A binder for this site on the Immunity protein 30 domain-containing protein from Exiguobacterium has to deal with several kinds of chemistry at once. Aromatic rings and prolines offer nonpolar surface, but they lie among loop backbone groups and acidic side chains that are costly to strip of water without a polar partner.

The target sequence: MSLKKQLHKAILSNDRTTVQRLVKSLAHEVVLDTFLEVAFNTDDLAVYEIVCDQIQVEQTADWEEAASLLMSQPFCHHPHAYERAYEHAKRAVELDSSRIDLKEYLLFFNAIPDKLMTDDEANELATEILKLRPTSQVAKMHLL

The starting design, a 73-residue helical minibinder: SLAKKKLEEAKKEAEKKIAENAKKDALKHKVYQEILAHVNMALNNIDEDTTDAEADKILERFEKIKKSLLKKL

A model of the two together, with the target as the first chain:
Amino acid sequence: MSLKKQLHKAILSNDRTTVQRLVKSLAHEVVLDTFLEVAFNTDDLAVYEIVCDQIQVEQTADWEEAASLLMSQPFCHHPHAYERAYEHAKRAVELDSSRIDLKEYLLFFNAIPDKLMTDDEANELATEILKLRPTSQVAKMHLL
Amino acid sequence: SLAKKKLEEAKKEAEKKIAENAKKDALKHKVYQEILAHVNMALNNIDEDTTDAEADKILERFEKIKKSLLKKL
Repeated sequence: MSLKKQLHKAILSNDRTTVQRLVKSLAHEVVLDTFLEVAFNTDDLAVYEIVCDQIQVEQTADWEEAASLLMSQPFCHHPHAYERAYEHAKRAVELDSSRIDLKEYLLFFNAIPDKLMTDDEANELATEILKLRPTSQVAKMHLL
Repeated sequence: SLAKKKLEEAKKEAEKKIAENAKKDALKHKVYQEILAHVNMALNNIDEDTTDAEADKILERFEKIKKSLLKKL
């Protein structure tokens, strides 16, 4: 059984100790994809709680990003999901301000009808993104 | 009169249905605005360097998100 499949099983069984061990051996992209898969398949908020536990163990941009994507994608139909996702995404950017992709993701929260990020905040962020990455399509489209 | 009372009850029922339908229409509109935000985010991740296999994975995730959002309706 591959390490990814072992992680999938550990998340399903809420085996926090096995999750903590396995994530050290897997690339972040694989870890994130696995959490999202379990969340889409189960619609079980326990998956999000496991990621929140990991944030308490190790406060990293990667874990905050994972928590944000869980709430904005598989769990986006749950109450307050976008608000929780936005707070996690903001914390992810604070933890690693060099990740332009996280800043581009933040603009999503201006695109949803709730406008959790205001137009003024989004204009300021898009301008900052373009200064750092002039080819950013999402920032260019935002300012049009 | 009994007739007047029945007409007043019918009026209240019609007003309630109008409000319920307006609320359903507003919810549907909001859900499709959310779907639009997600499809635009997915499109922003596809460029000339994205392989067909990568694009297929992006599409698959979007379809799962859309299904999740439609649960609100």

However plausible they look, the structures and binding effects described here are all computed, not measured. The binder meets the target with helices 2 and 3, and each round is made from and compared with the working design, meaning the best one so far.

Round 1 substitutes I to W at position 65, where the helix 3 isoleucine rests against target F40 and Q73. This is predicted to impair binding severely, and the variant cannot be placed reliably on the target. The indole is probably too large for the space available.

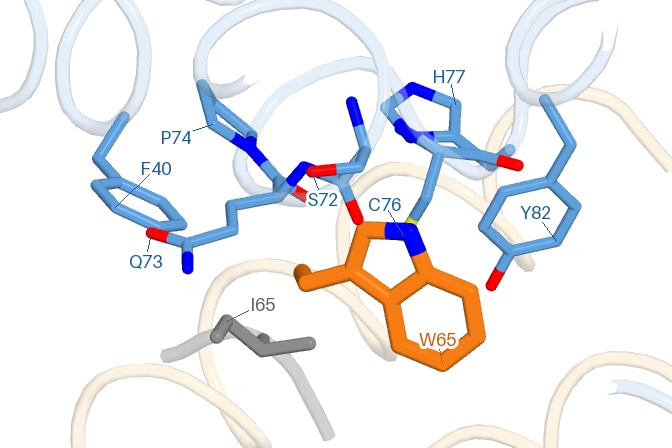
I to W at position 65, overlaid on the earlier pose, with the old side chain gray, the new one orange and target residues, including F40, Q73 and C76, blue. Throughout, dashed lines are the polar contacts of just the one model drawn; the description keeps to bonds found in a majority of the models.

Round 2 pairs H to F at position 38 with A to P at position 53. On helix 2, H38 hydrogen bonds to target Y82 and the S72 backbone and lies against F108, while A53 on helix 3 has no lasting target contact. The pair is far inferior by the score, with no dependable pose. Phenylalanine cannot make those hydrogen bonds and proline can disrupt a helix, so either could be responsible.

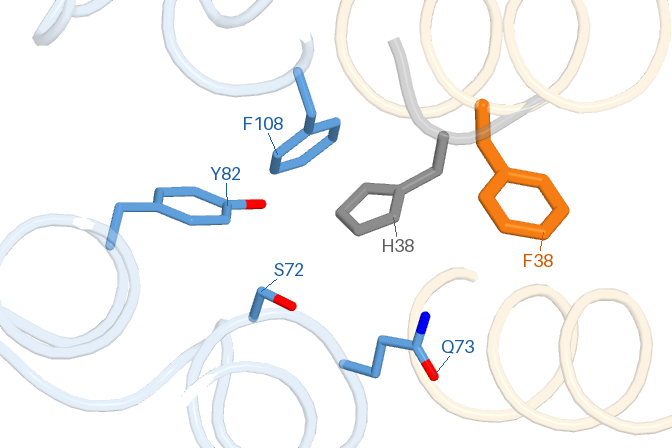
H to F at position 38, overlaid on the earlier pose beside target S72, Q73, Y82 and F108.

In round 3 the substitution is K to L at position 30. This helix 2 lysine lies along target P113 and forms a salt bridge with D114. The change is predicted to impair binding greatly, and the bound arrangement becomes uncertain. Leucine could still cover a proline, so the missing charge is the likelier cause.

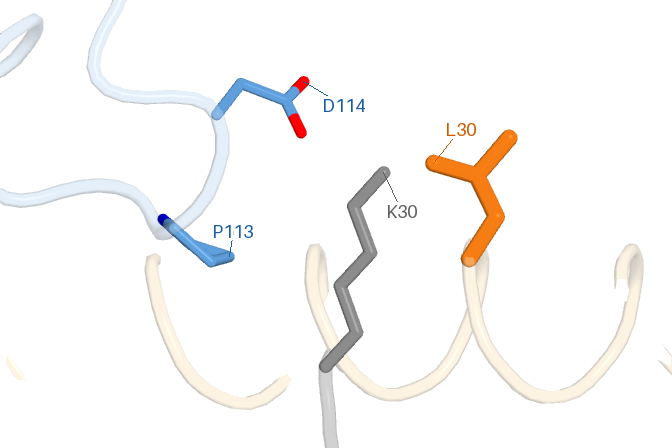
K to L at position 30, overlaid on the earlier pose near target P113 and D114.

Round 4 tries R to N at position 61, a helix 3 arginine that pairs with target D33 and leans on F40. The variant is superior by the score and becomes the working design. N61 trades both contacts for a hydrogen bond to target Q73. A short amide may fit here with less loss of side-chain freedom than arginine.

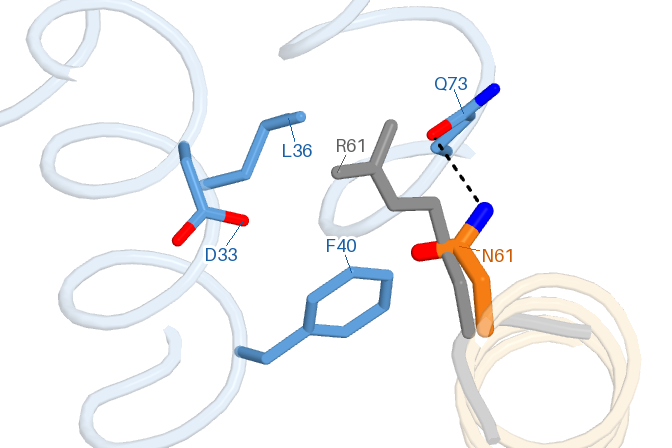
R to N at position 61, with target D33, L36, F40 and Q73.

Round 5 makes I to L at position 65, again replacing the residue against target F40 and Q73. It is predicted to impair binding, so I65 stays. Leucine keeps Q73 but loses F40. Elsewhere, binder M41 reaches target Q73 and binder K64 bonds to target N41, but three polar links from binder to target disappear: K30 to D114, N61 to Q73, and S68 to the P74 backbone. Taken with the tryptophan result, this suggests that shape matters here as well as size.

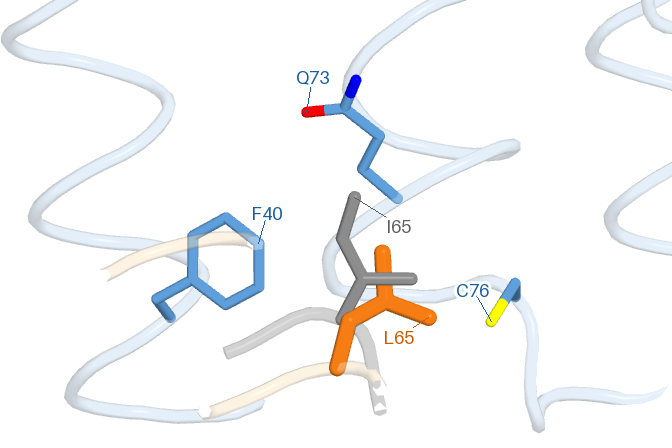
I to L at position 65, with target F40, Q73 and C76.

Round 6 combines N to G at position 44 on helix 2 with L to A at position 69 on helix 3. The old residues contact target V138 and C76, respectively. Together the substitutions are predicted to improve binding, and both are carried forward. G44 only grazes target Q137, V138 and M141, as A69 does C76. Binder M41 gains target V138, and S68 gains contact with P74 and a bond to the Q73 backbone, though E34 loses its bond to Y82. Less bulk may let the helices settle closer, but the credit cannot be divided.

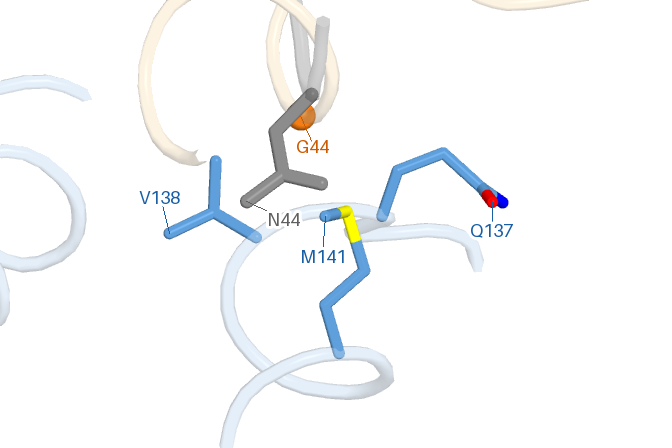
N to G at position 44, with target Q137, V138 and M141.

Round 7 brings M to K at position 41 and S to I at position 68. On helix 2, M41 nestles among target Y105, F108 and V138. On helix 3, S68 hydrogen bonds to target H77 and the backbone of Q73 and P74. By the score the result is far inferior, and no trustworthy pose emerges. Putting a charge in a nonpolar patch and removing a well-used hydroxyl are both plausible causes.

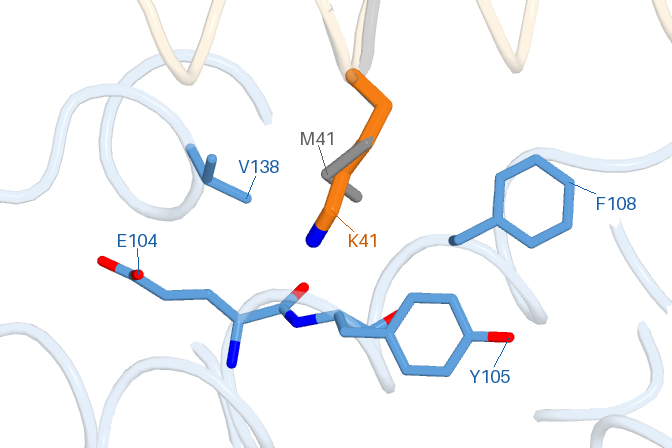
M to K at position 41, overlaid on the earlier pose among target E104, Y105, F108 and V138.

Round 8 substitutes D to G at position 49, a binder loop residue with no consistent target contact. The variant is inferior by the score and is set aside. Glycine makes no such contact either, so the interface does not explain this. The aspartate may help organize the turn into helix 3.

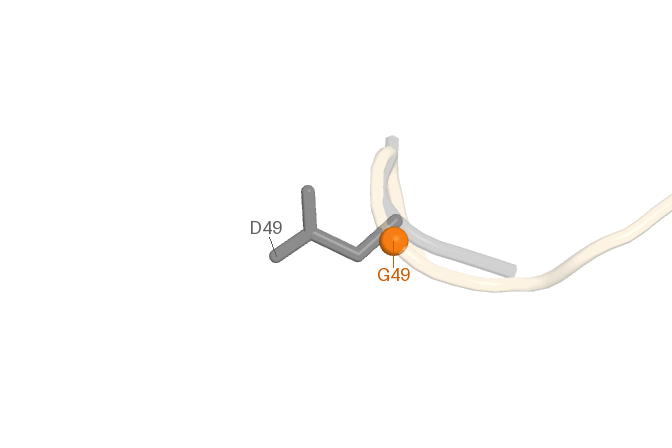
D to G at position 49, with no target residue near enough to draw.

In round 9 the change is A to T at position 37, where helix 2 faces target F108, A111 and I112. Predicted binding is essentially unchanged, and A37 remains. Threonine keeps those neighbors and hydrogen bonds to the A111 backbone. Binder E34 regains its bond to target Y82 but also sits near the like charge of D114, so gains and costs may cancel.

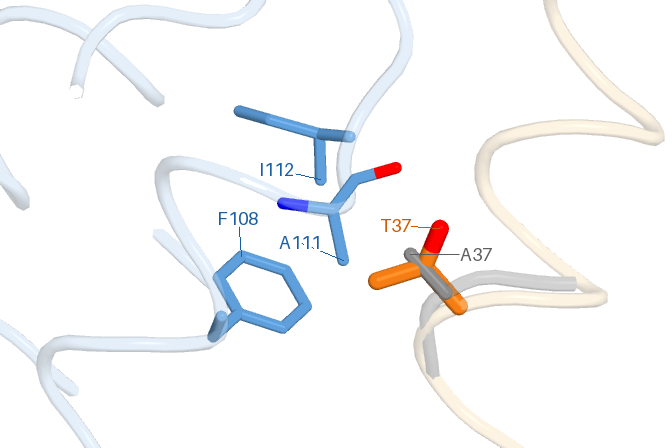
A to T at position 37, with target F108, A111 and I112.

Round 10 replaces the same alanine, still against target F108, A111 and I112, with A to N at position 37. This is predicted to impair binding sharply. Asparagine retains the contacts and even bonds to the F108 backbone, so the contacts alone do not account for the drop. A snug site that tolerates threonine may be unable to house a longer, more polar amide.

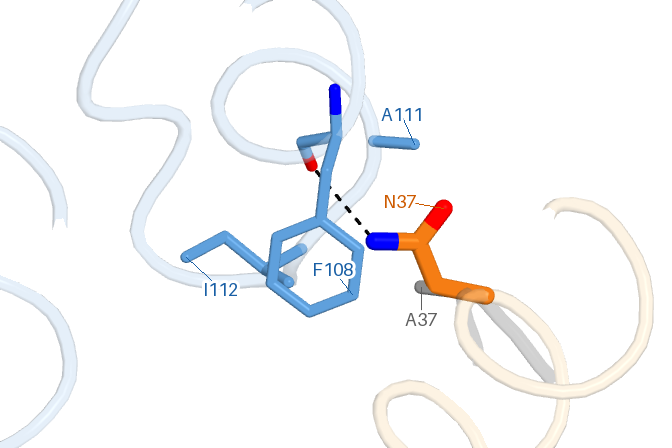
A to N at position 37, with target F108, A111 and I112.

Round 11 makes G to S at position 44, where glycine just brushes target Q137, V138 and M141. Serine is inferior by the score, so G44 is kept. The new side chain presses more fully on Q137 and V138. Since asparagine also made fuller contact, in a lower-ranked design, a side chain here may prop helix 2 away from the target.

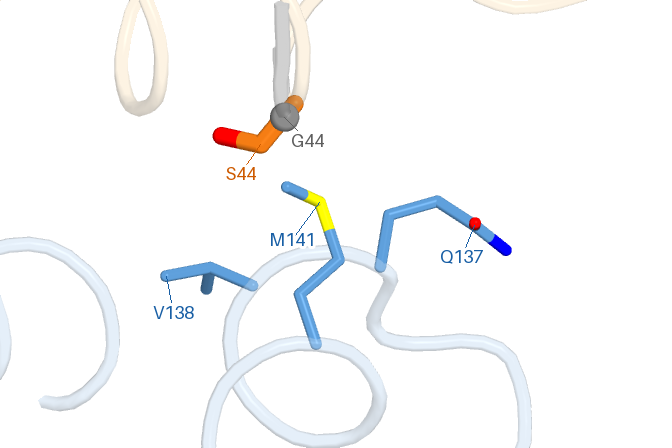
G to S at position 44, with target Q137, V138 and M141.

Round 12 substitutes K to G at position 23, a binder loop residue with no consistent target contact. The substitution is predicted to improve binding and joins the working design. G23 is also off the interface, so contacts offer no explanation. Glycine might ease the turn leading into helix 2.

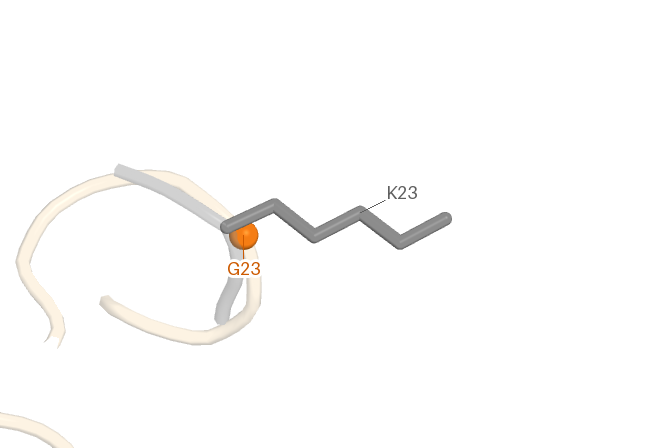
K to G at position 23, with no target residue near enough to draw.

Round 13 tests K to Q at position 64, a helix 3 lysine lying across target F40. The two designs are about level by the score, and K64 stays. Glutamine covers the same ring, which suggests that the contact depends on the side chain's carbon stem more than its charge.

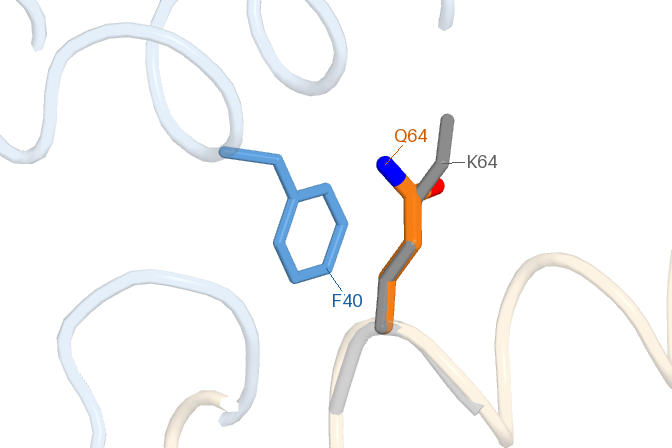
K to Q at position 64, with target F40.

Round 14 joins M to Y at position 41 with A to L at position 69. In the working design M41 contacts target F108 and V138, while A69 skims C76. The combination is predicted to impair binding and is dropped. Tyrosine meets target Y105 instead, and leucine sits against C76. Binder S68 loses part of its hold on the target's Q73 to H77 loop, and E34 bonds to Y82 but nears D114. Added bulk may undo the seating seen in round 6, though neither substitution is isolated.

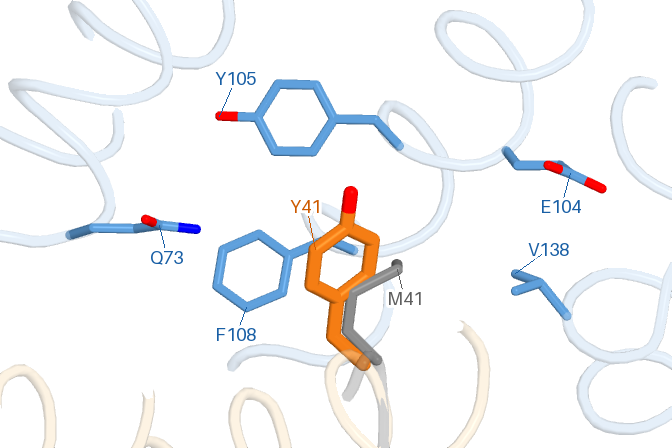
M to Y at position 41, with target residues including Y105, F108 and V138.

Round 15 makes Q to V at position 33, where helix 2 touches target P113. There is no appreciable change in predicted binding, so Q33 is retained. Valine preserves the proline contact. Binder M41 picks up target Y105 while A37 loses I112, apparently an even trade.

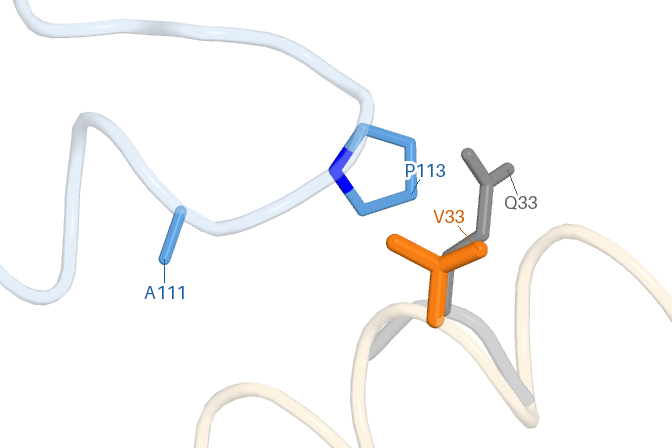
Q to V at position 33, with target A111 and P113.

Round 16 tries Q to L at position 33, replacing the same neighbor of target P113. By the score this is roughly a tie, and the working design stands. Leucine also lies on the proline. With glutamine, valine and leucine all serving, extra hydrophobicity seems to buy little here.

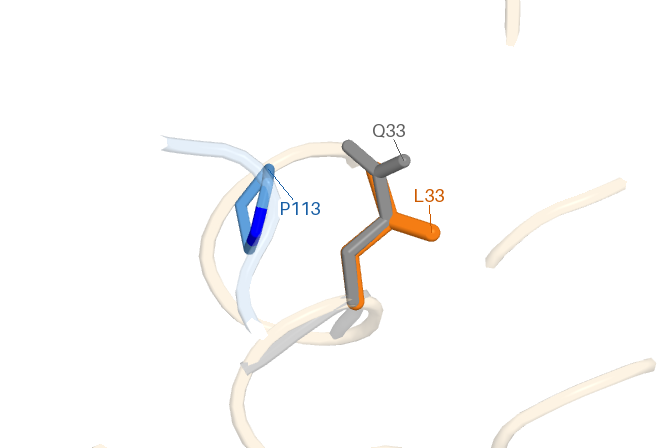
Q to L at position 33, with target P113.

In round 17 the substitution is K to V at position 72, near the end of helix 3, where lysine rests on target H77. Predicted binding holds about steady, and K72 is kept. Valine scarcely reaches the histidine, implying that this peripheral contact contributes little.

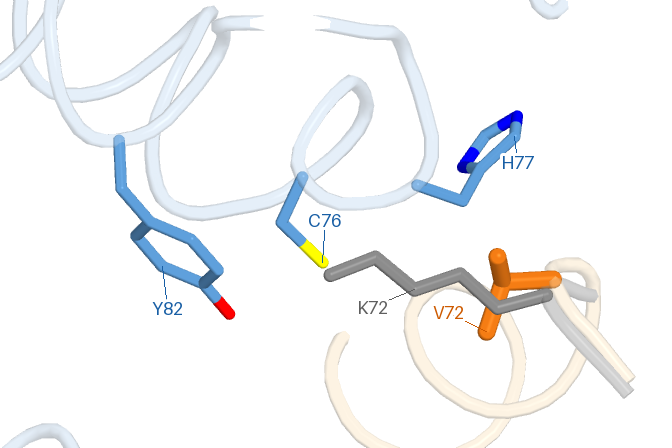
K to V at position 72, with target C76, H77 and Y82.

Round 18 couples A to L at position 37 with I to R at position 46. A37 is tucked against target F108, A111 and I112, and I46, in a binder loop, makes glancing contact with Q137. The variant is greatly inferior by the score and has no reliable pose. Crowding at position 37 would agree with the asparagine result, but the arginine may contribute too.

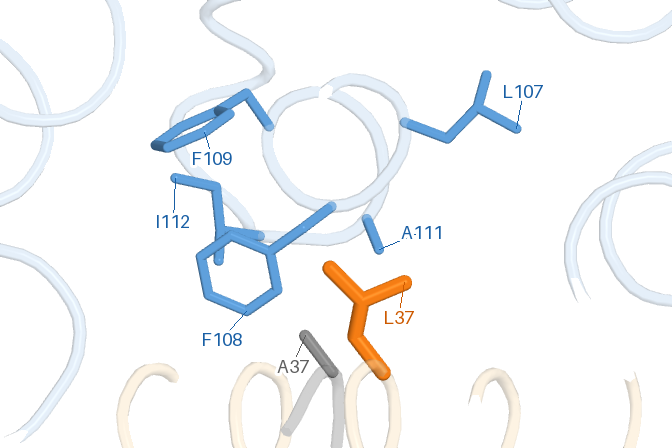
A to L at position 37, overlaid on the earlier pose near target residues including F108, A111 and I112.

Round 19 combines E to F at position 34 with K to Y at position 72. E34 on helix 2 contacts target Y82 and P113, and K72 contacts H77. The pair is predicted to impair binding heavily and is not adopted. The binder shifts, neither new ring finds a steady partner, M41 loses target V138, and S68 loses bonds to H77 and the Q73 backbone. One or both rings may be incompatible with the earlier placement.

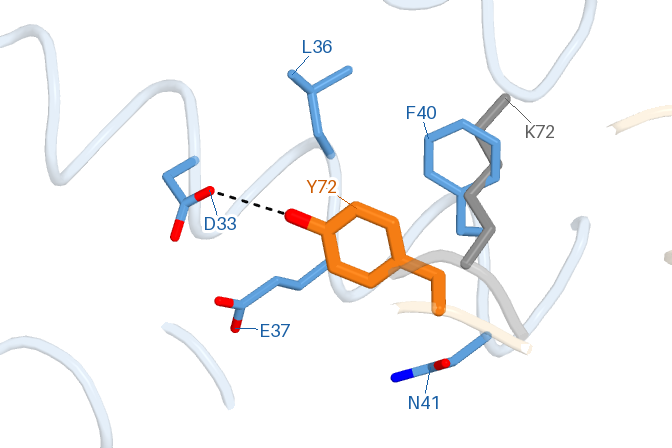
K to Y at position 72, with the old binder overlaid on the new pose and target D33, L36, E37, F40 and N41 drawn.

The best design overall is the one from round 12. It carries K to G at position 23, N to G at position 44, R to N at position 61 and L to A at position 69. It is far superior to the start by the score, and its interface is predicted with confidence.

Its sequence: SLAKKKLEEAKKEAEKKIAENAGKDALKHKVYQEILAHVNMALGNIDEDTTDAEADKILENFEKIKKSALKKL

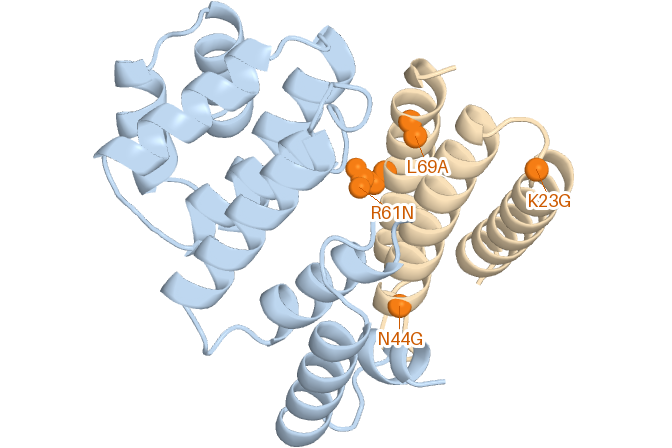
The final complex, with the target pale blue, the binder pale orange and the side chains that differ from the start shown as orange spheres.

On binder helix 2, the predictions favor a close fit around target F108: a small residue at position 37 (alanine or threonine), a flexible nonpolar methionine at 41 and glycine at 44. They also favor lysine at 30, opposite target D114. The best design keeps H38 bonded to target Y82 and the S72 backbone, and E34 against Y82 and P113.

On helix 3, they favor isoleucine at 65 against target F40, with short polar side chains facing the target's Q73 to H77 loop, namely asparagine at 61 and serine at 68, and a small alanine at 69. In the final model, binder K57 and K71 pair with target D33 and D43, though neither is varied. The preferences at 34, 38, 41, 68 and 69 are less certain because they rest on paired substitutions.

Binder positions 33, 64 and 72 tolerate the single substitutions tried, while loop glycine is favored at 23 and disfavored at 49. The predictions argue against extra bulk at 37, 44 or 65, against reshaping the isoleucine or removing the charge at 30, and against assuming that an added contact or hydrogen bond makes a better design.